User: The target is glyoxalase from Rathayibacter.

Target sequence: MAVDSIFVNLPVTDLGRSTAFYTALGWSVNPLFSNEDAACIVASEHVYAMLLVHPFFSTFTSKTIIDAKDEVQALFALSVGSREEVDQLLKRGLEAGGAEPVPVQDLGFMYSRDLEDPDGHIWEFLHMDPAAAEAGPPAS

Starting nanobody, numbered sequentially: QLQLVESGGGLVQAGGSMRLSCAASGSFSTSNMGWHRQAPGKQRELVAAIFFFMLHYDDSVKGRFTISRDNTKNTVYLQMNSLKVEDTAVYYCARMRITLNEVDYWGQGTQVTVSS

Structure prediction before any mutation:
């Protein structure tokens, strides 16, 4: 019994704007599962973001959709292969209209940067140094 | 090892209805599943697909065909209504990779023949 994939359902107010943002990161759109109400974004094998307009998202829950510009539902952390890849993702995201809500974290064993999308949803891109991870974090 | 077995095909008059079933030998609850068809002398074409809660239909079948699945039975269905002679084909169940929608497992197919 193993978990295979993650599908992150994100409520969005402007599907075209959000699709353009994620495409600018270098993620793909699956056209078979994208329409006026939803876009299927493929970040990598086994990692997907499903962008759903609020009326469609509301068909799956009776709970209130938060305003992600002022409230947070979750932070989504994704590991990547290098510090350079973290920086490239942030560069693309900022150029595409995103924001960087907190300062970069460089702890030696881990390098991470946060990217806020047009609706306020936050992705944390991080790289773990394998050698430093085996030695453990430093005292400070 | 995933195996896909289709059933429910046969002969039906134009205007009629038919439901195809595809039973899987393994779990597919989060898989991208589709029905393809191949008419005589033509290339195999995607008819309908289901991934999670997302559905896709070819324009030629929208409003007439409905894809669905029952994850407790590992079965995907194609309900075909208002059938036309041009729907005559061998129908294949398939599992597809989500990135490019390429098929990684095909069923053996079931013949659907629509008579006028």
């Amino acid at each position: 019994m193993a978990v295979d994939s993650i599908f992150v359902n994100l409520p969005v107010t402007d599907l075209g704007r959000s699709t353009a943002f994620y495409t600018a990161l270098g993620w793909s759109v699956n056209p078979l599962f994208s329409n006026e109400d939803a876009a299927c974004i493929v970040a990598s094998e086994h990692v997907y973001a499903m962008l759903l307009v609020h009326p469609f998202f509301s068909t799956f829950t009776s709970k209130t959709i938060i305003d992600a510009k002022d409230e947070v539902q979750a932070l989504f952390a994704l590991s990547v292969g290098s510090r350079e890849e973290v920086d490239q993702l942030l560069k693309r995201g900022l150029e595409a209209g995103g924001a960087e809500p907190v300062p970069v974290q460089d702890l030696g064993f881990m390098y991470s940067r946060d990217l806020e999308d047009p609706d306020g949803h936050i992705w944390e891109f991080l790289h773990m140094d394998p050698a430093a991870a085996e030695a453990g974090p430093p005292a400070s | 090892q995933l195996q896909l077995v289709e059933s429910g095909g046969g002969l039906v008059q134009a205007g009629g209805s038919m439901r195809l079933s595809c039973a899987a030998s393994g779990s597919f609850s989060t898989s991208n599943m589709g029905w393809h068809r191949q008419a005589p002398g033509k290339q195999r074409e995607l008819v309908a697909a289901i991934f999670f809660f997302m559905l896709h239909y070819d324009d030629s079948v929208k409003g007439r065909f409905t894809i669905s699945r029952d994850n407790t039975k590992n079965t995907v269905y194609l309900q075909m209504n208002s059938l036309k002679v041009e729907d005559t084909a061998v129908y294949y169940c398939a599992r597809m990779r989500i990135t490019l929608n390429e098929v990684d497992y095909w069923g053996q197919g079931t013949q659907v023949t629509v008579s006028s």

Expert: All structures and binding changes here are computed predictions, not measurements.

User: The binder's F51, in CDR2, rests against target F7, F33 and C40. If we introduce F51G, should we expect the binder to improve?

Expert: No, expect a decline, so the start remains the running best. The mutant has no reliable predicted pose. Glycine removes the whole side chain, probably leaving this hydrophobic patch uncovered and the loop more flexible.

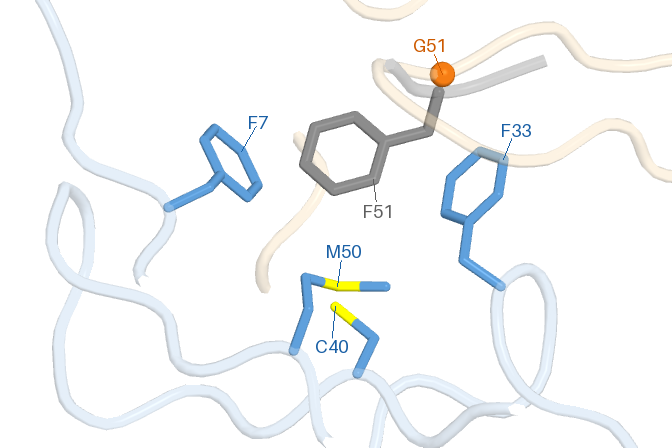
F51G near target F7, F33, C40 and M50, with the old side chain gray, the new one orange and target residues blue. Dashes in these pictures mark polar contacts in a single prediction; the discussion ignores those that don't recur across predictions.

User: Binder H56, also in CDR2, touches target L32 and hydrogen-bonds to its backbone. Is H56Y together with F51I a help, a hindrance, or neither?

Expert: A predicted hindrance, and both are dropped. This mutant cannot be placed with confidence either. Branched isoleucine may fit poorly by target F7 and F33, or tyrosine may crowd target L32, but the effects cannot be separated.

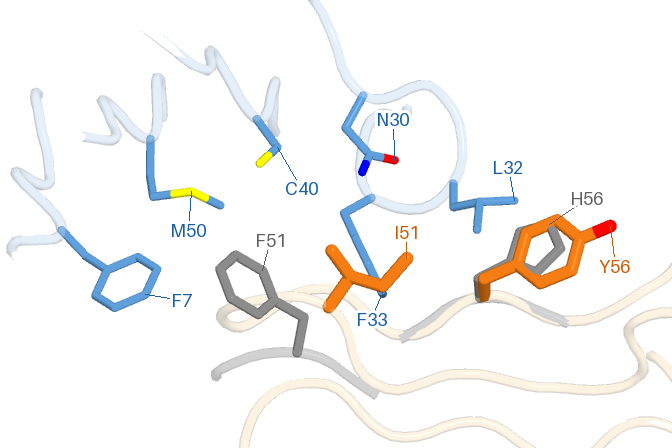
F51I and H56Y laid onto the earlier design's pose, near target F7, L32, F33 and C40.

User: Binder F53 in CDR2 lies against target L52, F56 and F60. What consequence does F53Y with F51L have for binding?

Expert: Predicted binding becomes stronger, and this mutant becomes the running best. Y53 keeps those contacts, adds target M50 and hydrogen-bonds to target N9. L51 retains target F7 and F33 but loses C40, while binder I98 also reaches F7. The new hydroxyl plausibly helps by finding a polar partner beside a hydrophobic patch, though neither mutation is tested alone.

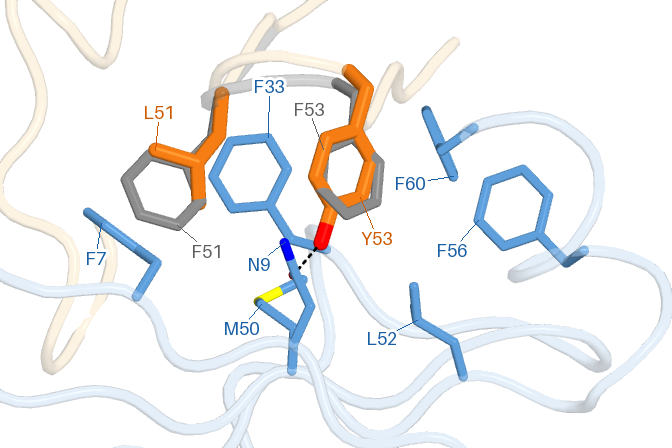
F53Y and F51L among target F7, N9, F33, M50, L52, F56 and F60.

User: With binder Y53 now linking target N9 to that patch, should we expect Y53W to improve things?

Expert: No, expect a steep decline, so Y53 stays. No dependable pose emerges. Tryptophan lacks the hydroxyl, and its double ring may be too large for the site.

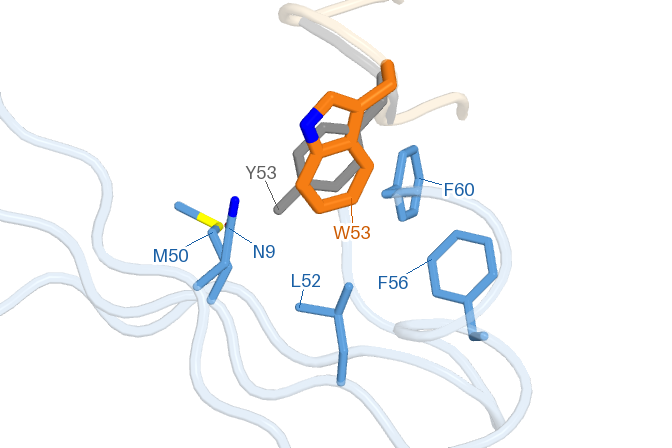
Y53W beside target N9, M50, L52, F56 and F60.

User: In CDR3, binder I98 touches target F7 and Y48, and its backbone hydrogen-bonds to target N30. What is your verdict on I98M?

Expert: Neither help nor hindrance is predicted, so I98 stays. M98 keeps the backbone bond and target Y48, trading F7 for V42. Binder S29 gains a hydrogen bond to target D4, while binder R97 and T99 lose target E45 and V42, respectively. These changes may roughly cancel.

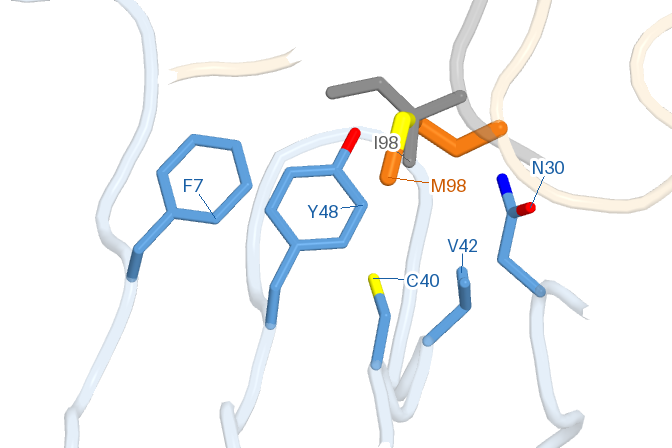
I98M with target F7, N30, C40, V42 and Y48.

User: Binder F52 in CDR2 leans on target F7. What does F52L do to binding?

Expert: Binding is predicted to strengthen, and F52L joins the running best. Leucine still touches target F7, so the contacts don't explain the gain. A smaller hydrophobic side chain may simply settle more easily against that ring.

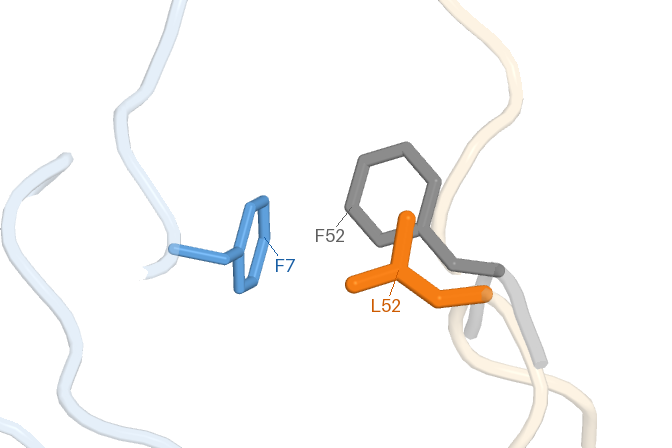
F52L next to target F7.

User: Binder M96 in CDR3 only grazes target L32, while binder Y53 engages target N9, M50, L52, F56 and F60. Should we expect improvement from Y53L with M96P?

Expert: No, expect a large decline, and neither is kept. The pose is too uncertain to read contacts from. Leucine cannot supply tyrosine's hydrogen bond, and proline could distort CDR3, so either may be responsible.

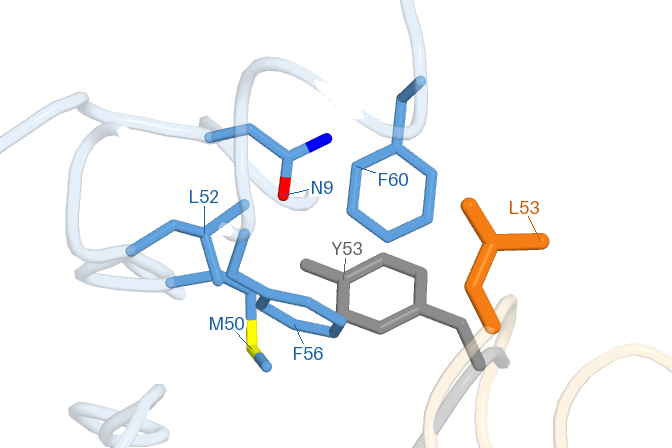
Y53L amid target N9, M50, L52, F56 and F60.

User: Binder A49 in CDR2 touches target F33, and binder L51 touches both F7 and F33. Do A49Y and L51M together help, hinder, or neither?

Expert: They are predicted to hinder greatly, leaving the running best unchanged. There is no trustworthy pose. Tyrosine may not fit where alanine meets target F33, though methionine could also contribute.

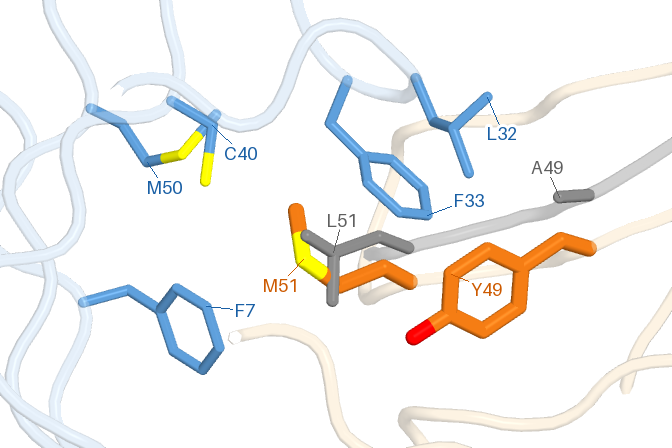
L51M and A49Y near target F7, L32, F33, C40 and M50.

User: Binder R97 in CDR3 forms a salt bridge with target E45. What follows from pairing R97Q with Y53L, which replaces the tyrosine bonded to target N9?

Expert: Modelled binding becomes much weaker, so both are discarded. L53 reaches only target F60, and Q97 has no lasting target contact. Both mutants containing Y53L fare badly, which suggests that tyrosine's reach and hydroxyl matter, although the salt bridge is lost here too.

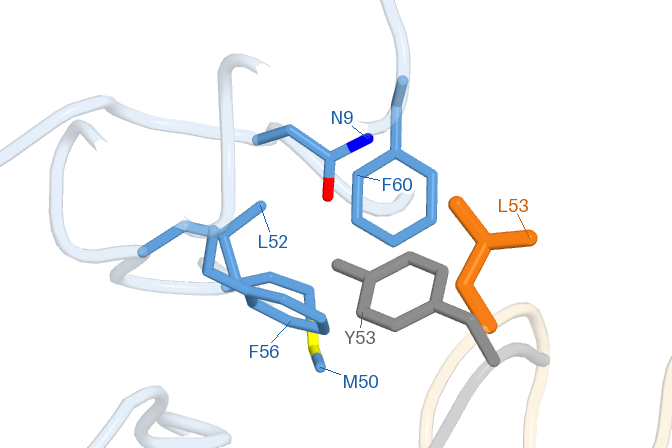
Y53L facing target N9, M50, L52, F56 and F60.

User: Binder N32 in CDR1 sits against target F33, and binder L51 against F7 and F33. If we introduce N32D and L51V, should the binder improve?

Expert: No, expect a sharp decline, and the running best stands. V51 keeps both partners, but D32 puts a negative charge near target D4. Binder I98 gains target F33, while binder M54 loses target F56. Repulsion between the aspartates is a plausible cause, though the shorter valine may share the blame.

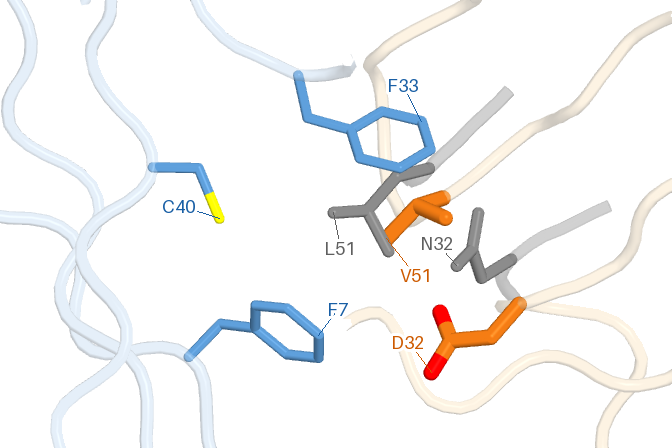
L51V and N32D with target F7, F33 and C40.

User: What is your verdict on R97A alone, replacing the binder arginine that pairs with target E45?

Expert: Neither help nor hindrance, by the prediction, and R97 stays. Alanine makes no persistent target contact, so the salt bridge looks dispensable. That points to Y53L as the likelier problem in its pairing with R97Q.

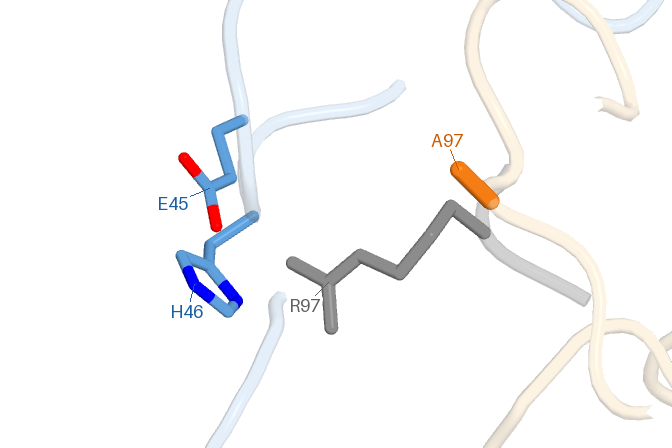
R97A near target E45 and H46.

User: Binder N32 touches target F33, while binder L100 in CDR3 has no stable target contact. What consequence do N32A and L100D have together?

Expert: Predicted binding becomes much stronger, and both enter the running best. A32 still touches target F33, and D100 finds no steady partner. Binder M54 swaps target F56 for S34, and binder R97 loses its salt bridge. These contacts don't explain so large a gain. Alanine may suit the aromatic ring better than a polar amide does, or aspartate may suit a loop position facing water.

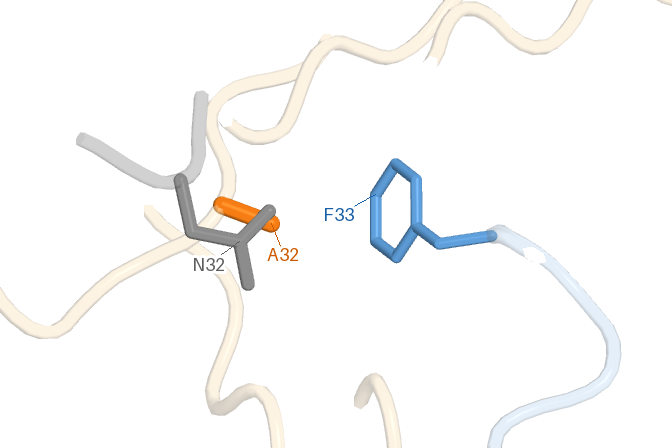
N32A beside target F33.

User: Binder H56 rests on target L32, and binder T99 in CDR3 on target V42. Should we expect H56M with T99N to improve the binder?

Expert: No, expect no meaningful change, and neither is carried forward. M56 keeps target L32, N99 only brushes V42, and binder M54 loses target S34. Both positions seem tolerant, unless opposing effects cancel.

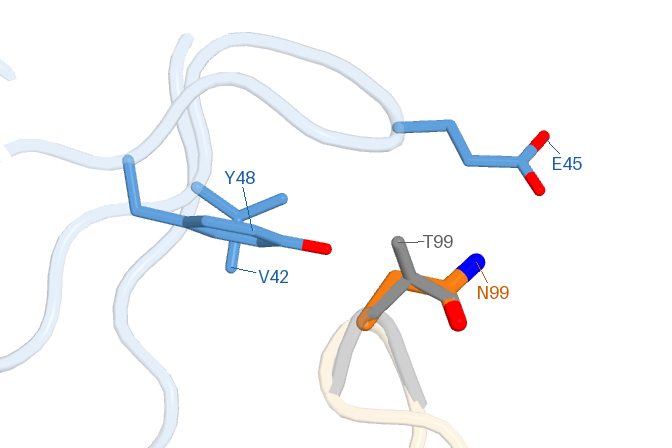
T99N near target V42, E45 and Y48.

User: And H56T alone, at that same contact with target L32: help, hindrance, or neither?

Expert: Neither, really, as modelled, so H56 remains. Threonine also touches target L32, suggesting that this contact does not require the histidine ring.

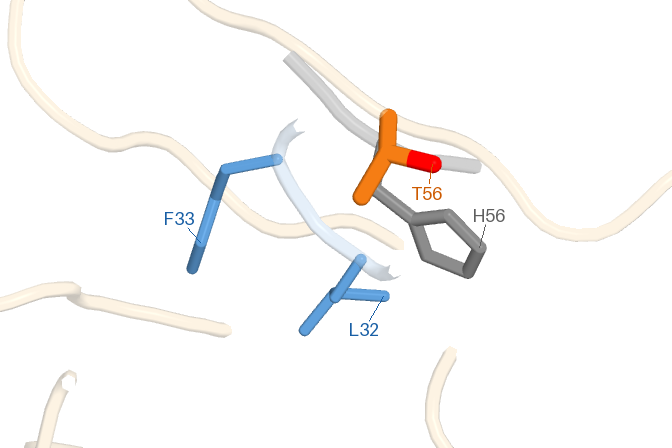
H56T with target L32 and F33.

User: Binder A32 lies against target F33. How does A32I affect binding?

Expert: Computed binding becomes weaker, so alanine stays. I32 still touches target F33, but binder A49 loses that ring and binder M54 loses target S34. The extra bulk probably pushes neighbouring contacts apart.

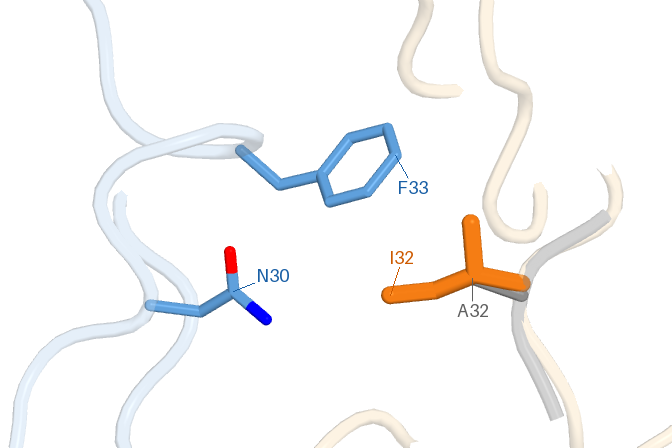
A32I beside target N30 and F33.

User: Binder L51 meets target F7 and F33, and binder H56 meets target L32. Should we expect improvement from L51Y with H56V?

Expert: No, expect a large decline, and both are dropped. Y51 keeps both rings, and V56 touches target L32 and F33. Binder I98 shifts from target F7 to F33, and binder T99 loses target V42. Since position 56 tolerates threonine, which resembles valine in shape, the bulkier, more polar Y51 is the likelier cause, though it is not isolated.

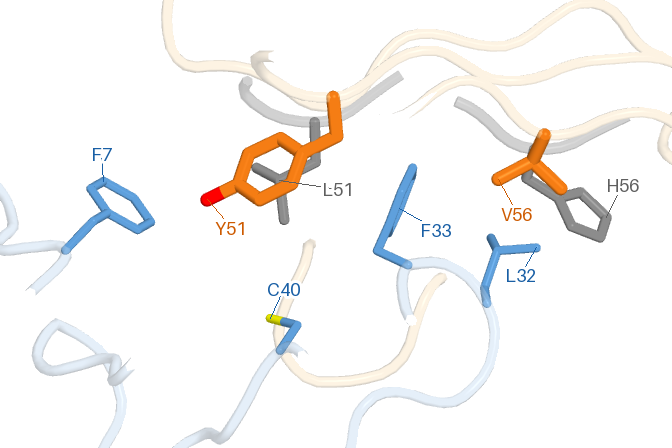
L51Y and H56V among target F7, L32, F33 and C40.

User: Which design is best overall?

Expert: The one carrying N32A, F51L, F52L, F53Y and L100D. It is predicted to bind far better than the start, with a confidently modelled interface.

Its sequence: QLQLVESGGGLVQAGGSMRLSCAASGSFSTSAMGWHRQAPGKQRELVAAILLYMLHYDDSVKGRFTISRDNTKNTVYLQMNSLKVEDTAVYYCARMRITDNEVDYWGQGTQVTVSS

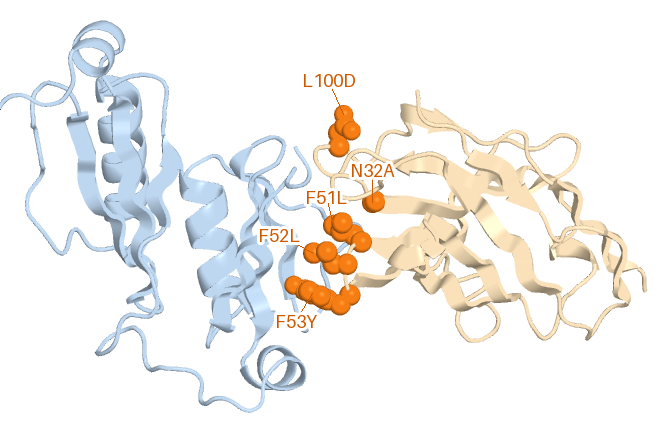
The whole final complex, with the target pale blue, the binder pale orange and side chains that differ from the start as orange spheres.

User: What does this target want from a binder?

Expert: The predictions favor close hydrophobic packing around target F7 and F33, largely from CDR2. In the binder, that means leucine at 51 and 52, small alanines at 32 and 49, and M54 against target F33. They favor tyrosine at 53, whose ring covers target M50, L52, F56 and F60 while its hydroxyl can bond to N9.

In CDR3, a hydrophobic residue at 98, isoleucine or methionine, meets target Y48. Its backbone and binder N101 hydrogen-bond to target N30, while binder L46, H56 and N101 surround target L32. Binder L46, M54 and N101 are never varied, so their importance rests on contacts alone. Positions 56, 97 and probably 99 allow some variety, and aspartate is accommodated at 100.

The predictions argue against glycine at binder position 51, tryptophan at 53 and isoleucine at 32. With less certainty, because these mutations come in pairs, they also disfavor leucine at 53, bulk at 49, a negative charge at 32, proline at 96, and isoleucine, valine, methionine or tyrosine at 51.